The antibody covered a face of the putative ferrous ion transport protein from Helicobacter made largely of β-strands, with helices and charged loops around the rim.

Target: MTLLQGQKDIHYKITQILSQDENLKRRLFSFGLTEGSVVSIIHSSMHKSNIAIIVGNSQVALRNNEASQICIELAN

Starting antibody: VH: EVKLLESGPGLVAPSESLSITCTISGFSVTSDGVSWIRQPPGKGLEWLGVIYSRDLTLFNSLFKSRLSITRDNSKSQVFLEMDSLQTDDTAMYYCAKPEELRPEIYWGQGTSVTVSS VL: EIVMTQSPKFMSTSIGDRVNITCKATQNIQDLVTWYQQKPGQSPQALIFLADERHTGVPARFTGSGSGTDFTLTINNVKSEDLADYFCLQGFQTPQTFGSGTKLEIK

The two are predicted to dock like this:
Amino acid sequence: MTLLQGQKDIHYKITQILSQDENLKRRLFSFGLTEGSVVSIIHSSMHKSNIAIIVGNSQVALRNNEASQICIELAN
Amino acid sequence: EVKLLESGPGLVAPSESLSITCTISGFSVTSDGVSWIRQPPGKGLEWLGVIYSRDLTLFNSLFKSRLSITRDNSKSQVFLEMDSLQTDDTAMYYCAKPEELRPEIYWGQGTSVTVSS
Amino acid sequence: EIVMTQSPKFMSTSIGDRVNITCKATQNIQDLVTWYQQKPGQSPQALIFLADERHTGVPARFTGSGSGTDFTLTINNVKSEDLADYFCLQGFQTPQTFGSGTKLEIK
């Protein structure tokens, strides 16, 4: 199950980040988004081109193709 | 139709606390947050923070130690509290409602807060 | 944080003119820019979402363009009621940040 498939306002735990994009990985790391991080999905854009997530004290927008490369499971 | 209305104290003494209420009406089930923004006189806008459903909150790190954002769903109200006010906290304070990735679609009319002795 | 550098700070123009206002982001923010109009004594009002999507009821003479780091609000055929401050906002990541604004005056 990937971040793109998650439900709004649910806490998830990152299990794996499949992306090979170094710029994306650096950006995610700067917000503390790594394997084991807890995230929440707050909304998706029209036509599902982007999603926004909360990680720690940050809200971050991701493109759908970026979110589809981040694996999640329910937290707790 | 979504409407937001701010209600605040108007005048606050330095070092005291600010409490502002945002009253919301016309809320749809797809709506999912309330943001707080301020505008000092003659200056630009500053994003303070946001509260989402299930009481998920985010704060601008510049203000995080002084801010609290809470809500009472039974009254359709969101509350901004700020501690240790100084004269440079004088501003127009707005609540606004983001929707999806379209931030701040709906704005209240604002409430003026002056910090002075 | 992402800095939005807006220009010009001030513009004086005539009715019927074309005006361009720009915002430049310090990093790629995709198309996640919103443009606002703030008339004197009023709260901000949204004009353009997602860089180029006009908000409901906004006249067609307002258009937005750009992606990545460079964004433009264009006002064609300026009218007297366009006297306002204009500013951009990035919604790409928190803290959300505004451009410093452009004061548009009509001669």

All structures and binding changes here were computational predictions, and none was observed in an experiment. H: and L: mark the antibody's heavy and light chains, each numbered sequentially, and residues without a prefix belong to the target.

At the start, H:Leu101 in CDR-H3 lay on a strand patch formed by His43, Ser45, Asn50, Ile51 and Ala52. CDR-H2 covered Ile42, Ile54 and Gln59, while CDR-L3 made backbone hydrogen bonds with Gln59 and Ala61.

Introducing H:L101F was predicted to leave binding about the same. The phenylalanine covered much the same patch as the leucine, trading His43 for Ser44, and the starting design was kept.

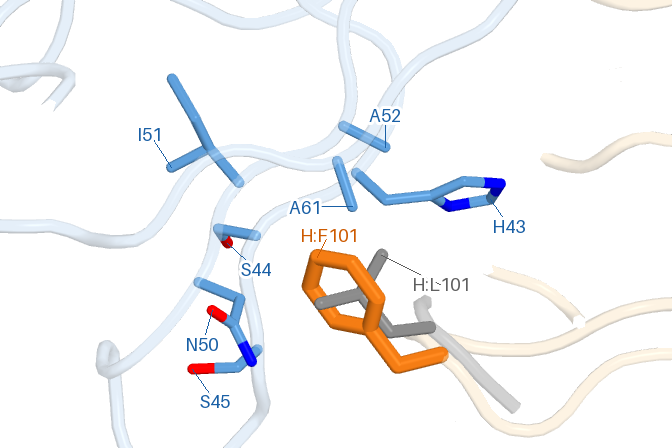
H:L101F near His43, Ser44 and Ala52, with the old side chain gray, the new one orange and the target's residues blue. The close-ups each come from a single predicted structure, whose polar contacts are dashed; the text goes by what most predictions agree on, which may be fewer bonds.

In silico, the affinity of the H:E100D+H:L101F+L:F92V mutant declined relative to the start. H:Glu100 had held His43 through a backbone hydrogen bond, and L:Phe92 had rested against Arg27 and Ala61. The mutant could not be placed reliably on the target, so its contacts offered no explanation.

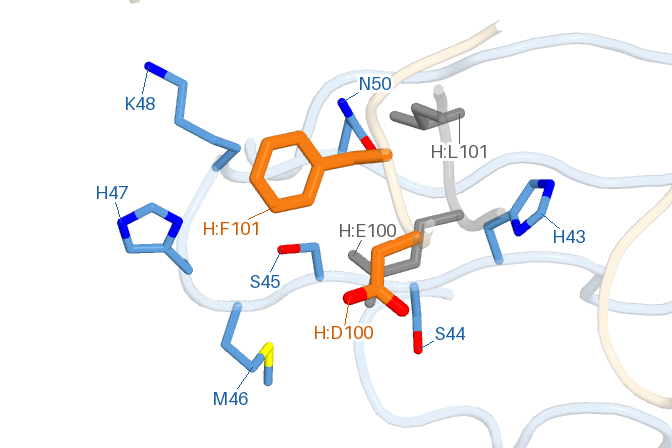
H:L101F and H:E100D beside His43, Ser45 and Asn50.

With H:Y52T+H:R54E+H:R102Y, the modelled complex weakened. H:Tyr52 had covered Ile42 and Ile54 and hydrogen-bonded to Gln59, H:Arg54 had engaged Asp9, and H:Arg102 had only grazed Met46. Losing a ring and putting an acid near Asp9 were plausible costs, but the binding geometry was again uncertain.

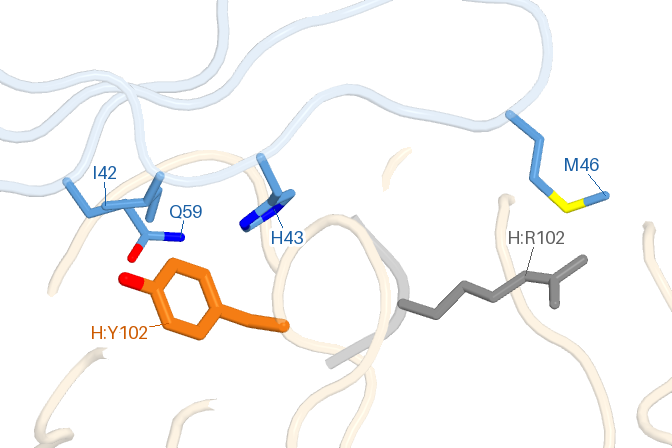
H:R102Y near His43 and Met46, with the mutant laid onto the earlier design's pose.

The binder with H:E100P+L:L32Y+L:F92I was predicted to outbind the start by a wide margin. In CDR-L1, where leucine had hardly reached Asn50 and Ala61, tyrosine packed against both and hydrogen-bonded to Asn50. H:Pro100 gave up the bond to His43 but rested on it and on Ile42, perhaps stiffening the loop too. L:Ile92 lost the hydrogen bond to Arg27 while keeping the backbone bond with Ala61, and H:Tyr52 left Ile54. The credit could not be divided among the swaps, and all three went forward as the best design so far.

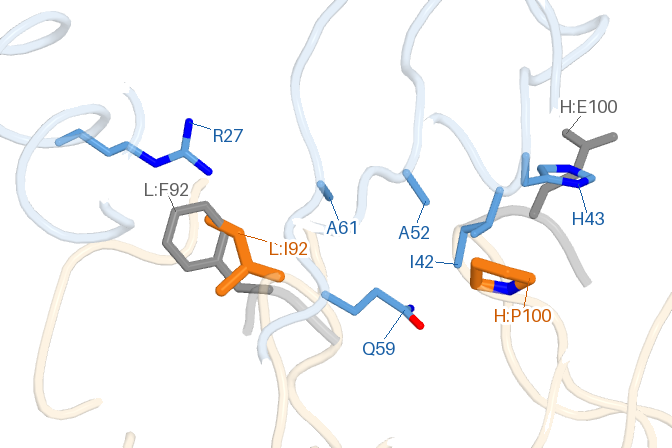
H:E100P and L:F92I near Arg27, His43 and Ala61, with the old binder laid onto the new pose.

Introducing H:S53P lowered predicted binding. By now this CDR-H2 serine only brushed Asp9, as did the proline. The contacts did not explain the loss, though proline may have strained the loop.

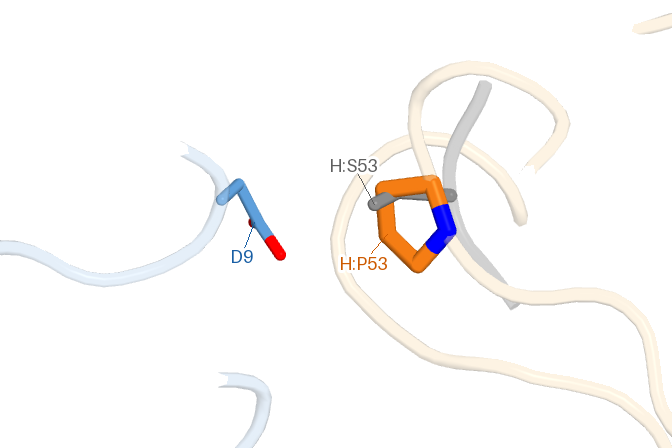
H:S53P beside Asp9.

The computed affinity of H:R102S also fell below that of the best design so far. The CDR-H3 arginine had no lasting target contact, and serine just skimmed His43. However, neighbouring H:Pro100 came away from Ile42 and His43, which suggested an indirect effect on the loop that new contacts elsewhere did not offset.

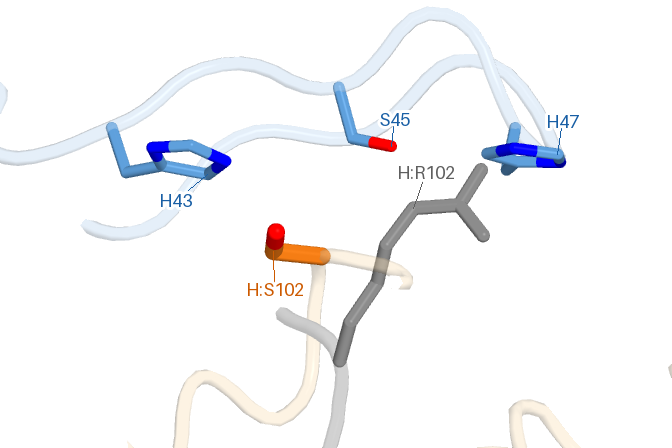
H:R102S near His43, Ser45 and His47.

Owing to H:L101S+L:Q30Y+L:E53P, the modelled complex weakened sharply. The small, polar serine scarcely reached the patch that leucine had filled, and H:Pro100 lost its packing. L:Tyr30 lay against Arg63 and Glu66 but hydrogen-bonded only to Glu66, where glutamine had bonded to both. In CDR-L2, proline packed on His47 and Lys48, replacing a glutamate that had only grazed His47. I suspected the emptied patch, although the swaps were not separated.

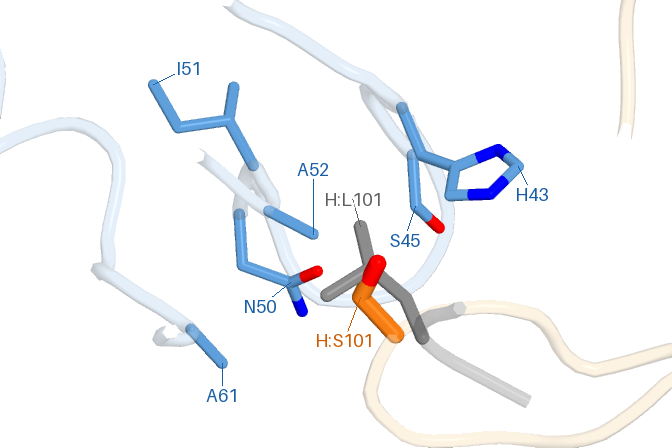
H:L101S facing His43, Asn50 and Ala52.

The binder with L:Q93M was expected to outbind the best design so far. This CDR-L3 glutamine had packed on Phe31, and methionine reached both Phe31 and Val60, a hydrophobic pair that probably suited its flexible, nonpolar side chain. Packing on Arg27 passed from L:Ile92 to L:Gln30. The swap was carried forward.

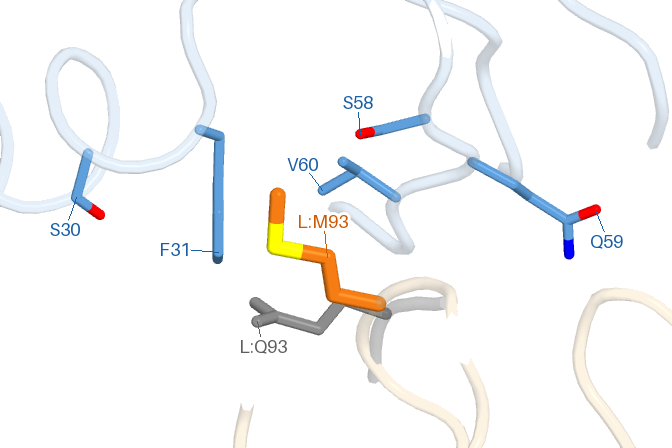
L:Q93M beside Phe31 and Val60.

Introducing H:L101F into this updated design greatly lowered predicted binding. Leucine now spanned the original patch plus Ser44 and Ala61, and phenylalanine lost only Ser44, too little to account for the drop. Since the same swap had been neutral earlier, the revised interface may have left less room for a ring.

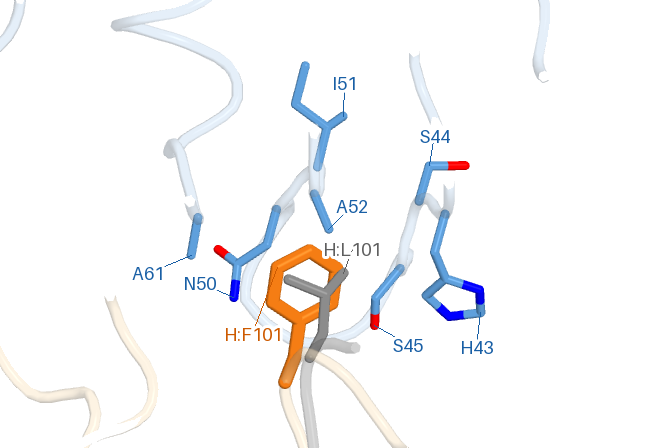
H:L101F among Ser44, Ile51 and Ala61.

In silico, affinity declined for H:L101F+H:R102E+L:E53D. Phenylalanine missed Ser44 and Ile51, and H:Pro100 left His43. H:Glu102 made new hydrogen bonds to His43 and Ser45, while L:Asp53 kept the hydrogen bond to His47 and salt bridge with Lys48 that the glutamate now made. The drop was milder than with phenylalanine alone, so the added swaps may have partly compensated.

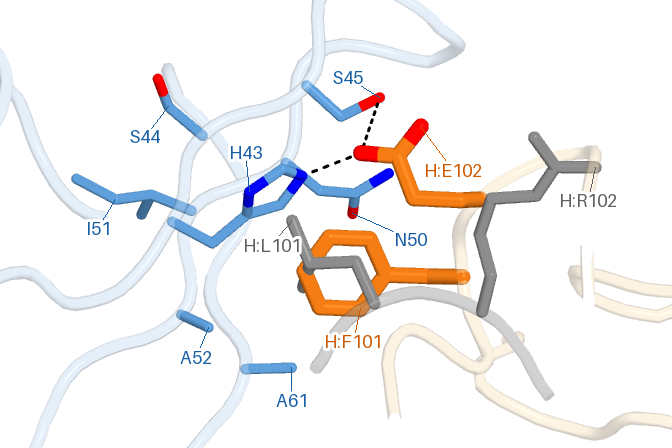
H:L101F and H:R102E near His43, Ser45 and Asn50.

With L:G91I, the modelled complex held about as well as before. Glycine and isoleucine alike made only glancing contact with Ala61, so the added bulk in CDR-L3 found little to grip. Small losses at Ser45 and Arg27 had no evident cost, and the glycine stayed.

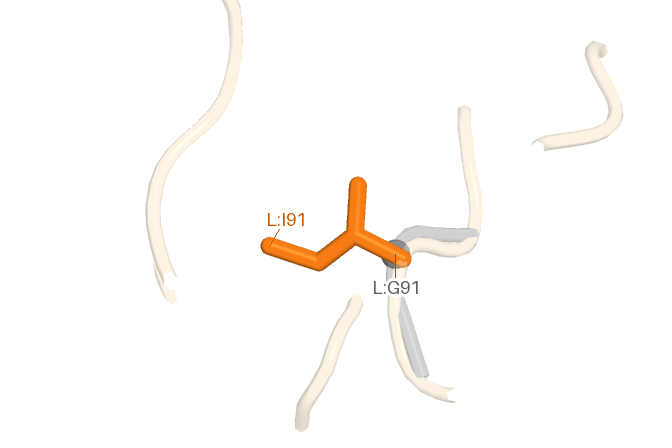
L:G91I, with no target residue close enough to be drawn.

The binder with H:Y52Q was predicted to fall far short of the best design so far. Glutamine kept the hydrogen bond to Gln59 but lost the ring's packing on Ile42 and Gln59, suggesting that the bond alone was insufficient. The L:Asp31 salt bridge with Lys48 and the L:Glu53 bond to His47 also disappeared.

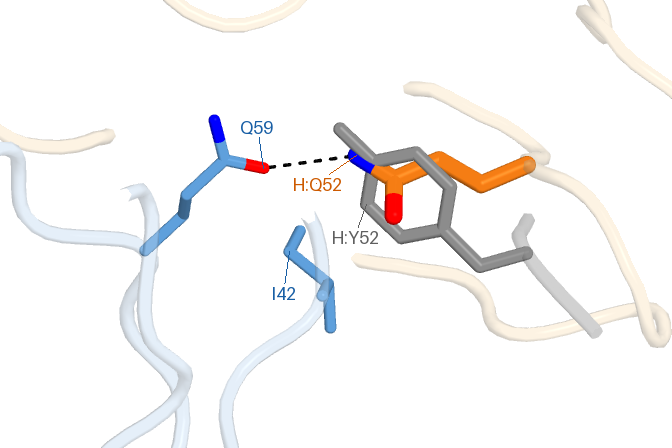
H:Y52Q beside Ile42 and Gln59.

Introducing H:L101Y cut predicted binding steeply. Tyrosine hydrogen-bonded to the backbone of His43 but no longer packed on that residue, Ile51, Ala52 or Ala61. Giving up this largely nonpolar surface apparently cost more than the bond and new light-chain contacts with His47 and Lys48 returned.

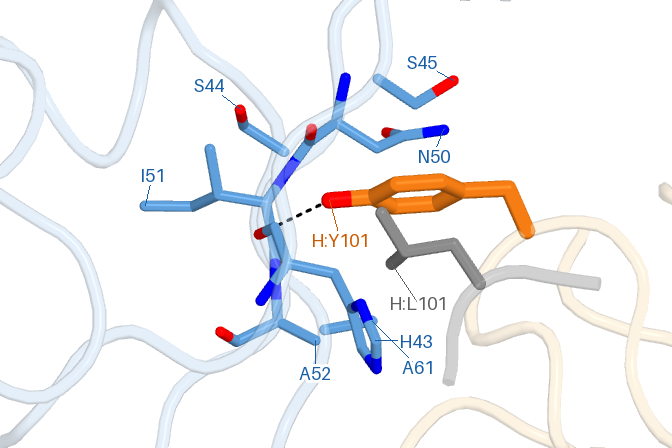
H:L101Y near His43, Ile51 and Ala52.

The computed affinity of H:P100V+H:L101I+L:E53D was below that of the best design so far. Valine lost proline's hold on His43. Isoleucine covered the leucine's patch except Ala61 and added a backbone hydrogen bond to Ser45, while aspartate preserved the contacts with His47 and Lys48. Either CDR-H3 swap could have contributed.

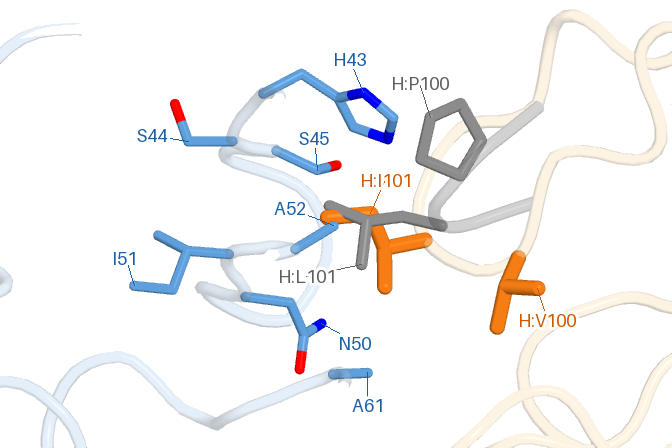
H:L101I and H:P100V near His43, Ser45 and Ala61.

Owing to L:Y32M, the modelled complex became much weaker. Methionine packed on Asn50 and Ala61 but could not replace tyrosine's hydrogen bond to Asn50, and L:Met93 slipped off Val60. This single swap showed that the tyrosine mattered, probably through both its hydroxyl and its rigid ring.

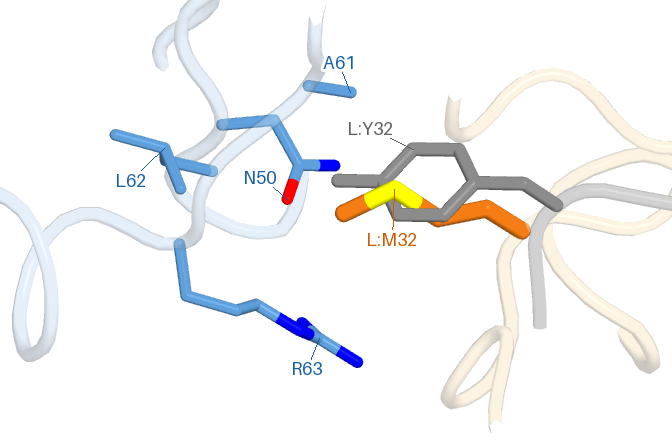
L:Y32M beside Asn50 and Ala61.

The binder with H:L101I alone was expected to bind far less well than the best design so far. Isoleucine kept Asn50, Ile51, Ala52 and Ala61 but lost His43, Ser44 and Ser45. Branching closer to the backbone may have spoiled the fit, although the wider coverage and milder loss in the earlier triple mutant showed that its surroundings mattered.

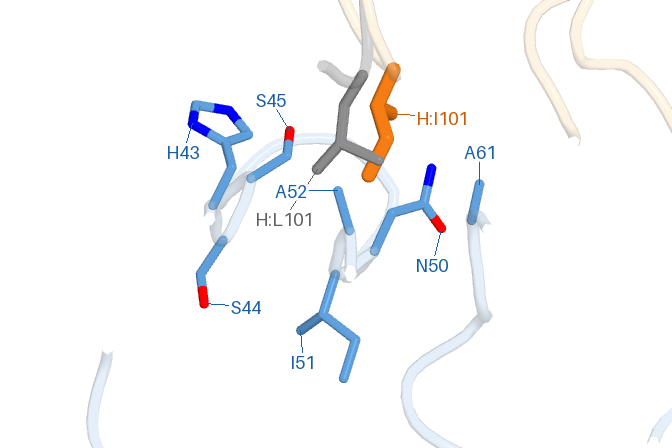
H:L101I among His43, Ser45 and Ala52.

Introducing H:L101P lowered predicted binding. The compact ring reached only Asn50, Ile51 and Ala52, while H:Pro100 left His43 and L:Asp31 lost its salt bridge. New heavy-chain hydrogen bonds to Lys8 and Asp9 apparently did not make up the difference.

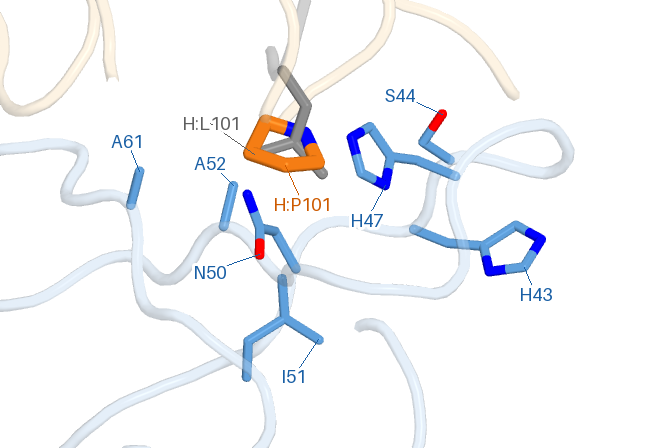
H:L101P near Asn50, Ile51 and Ala52.

In silico, affinity declined with H:R54H+L:L50Q+L:M93Q. Histidine lost arginine's faint contact with Asp9, and L:Gln50 packed on Lys48 as leucine had. L:Gln93 still touched Phe31 and Val60, so methionine's earlier advantage probably reflected its nonpolar character more than its reach. The L:Asp31 salt bridge and the L:Glu53 bond to His47 were lost too, leaving no single swap to blame.

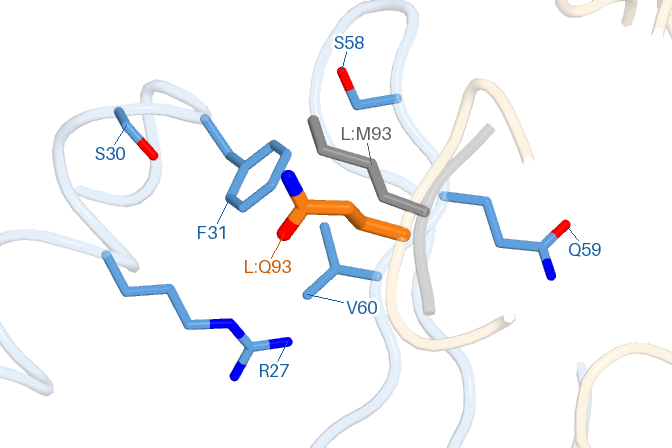
L:M93Q beside Phe31 and Val60.

The best design overall carried H:E100P+L:L32Y+L:F92I+L:Q93M. It had a confidently modelled interface and was predicted to bind far better than the start.

Final antibody: VH: EVKLLESGPGLVAPSESLSITCTISGFSVTSDGVSWIRQPPGKGLEWLGVIYSRDLTLFNSLFKSRLSITRDNSKSQVFLEMDSLQTDDTAMYYCAKPEPLRPEIYWGQGTSVTVSS VL: EIVMTQSPKFMSTSIGDRVNITCKATQNIQDYVTWYQQKPGQSPQALIFLADERHTGVPARFTGSGSGTDFTLTINNVKSEDLADYFCLQGIMTPQTFGSGTKLEIK

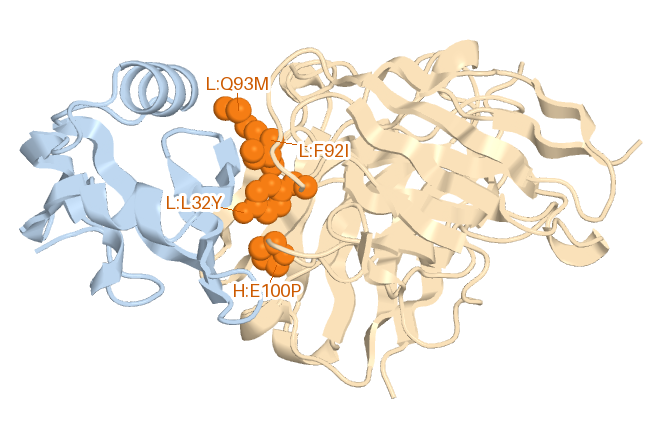
The final complex, with the target pale blue, the binder pale orange and the side chains that differ from the start as orange spheres.

For this target, the predictions favored leucine at H:101, spanning the strand patch from His43 to Ala61. They favored tyrosines that both packed and hydrogen-bonded, at H:52 against Ile42 and Gln59 and at L:32 against Asn50 and Ala61, with nonpolar methionine at L:93 over Phe31 and Val60. H:Pro100 and L:Ile92 belonged to the preferred combination, though neither was tested alone. The best model also had backbone bonds from L:Ile92 and L:Thr94 to Ala61 and Gln59, and acids at L:31 and L:53 paired with Lys48.

The swaps to avoid were aromatic, small or β-branched residues at H:101 in the refined interface, replacements for either tyrosine, proline at H:53 and serine at H:102. Extra bulk at L:91 gained nothing, and new polar contacts generally did not repay lost packing at the centre.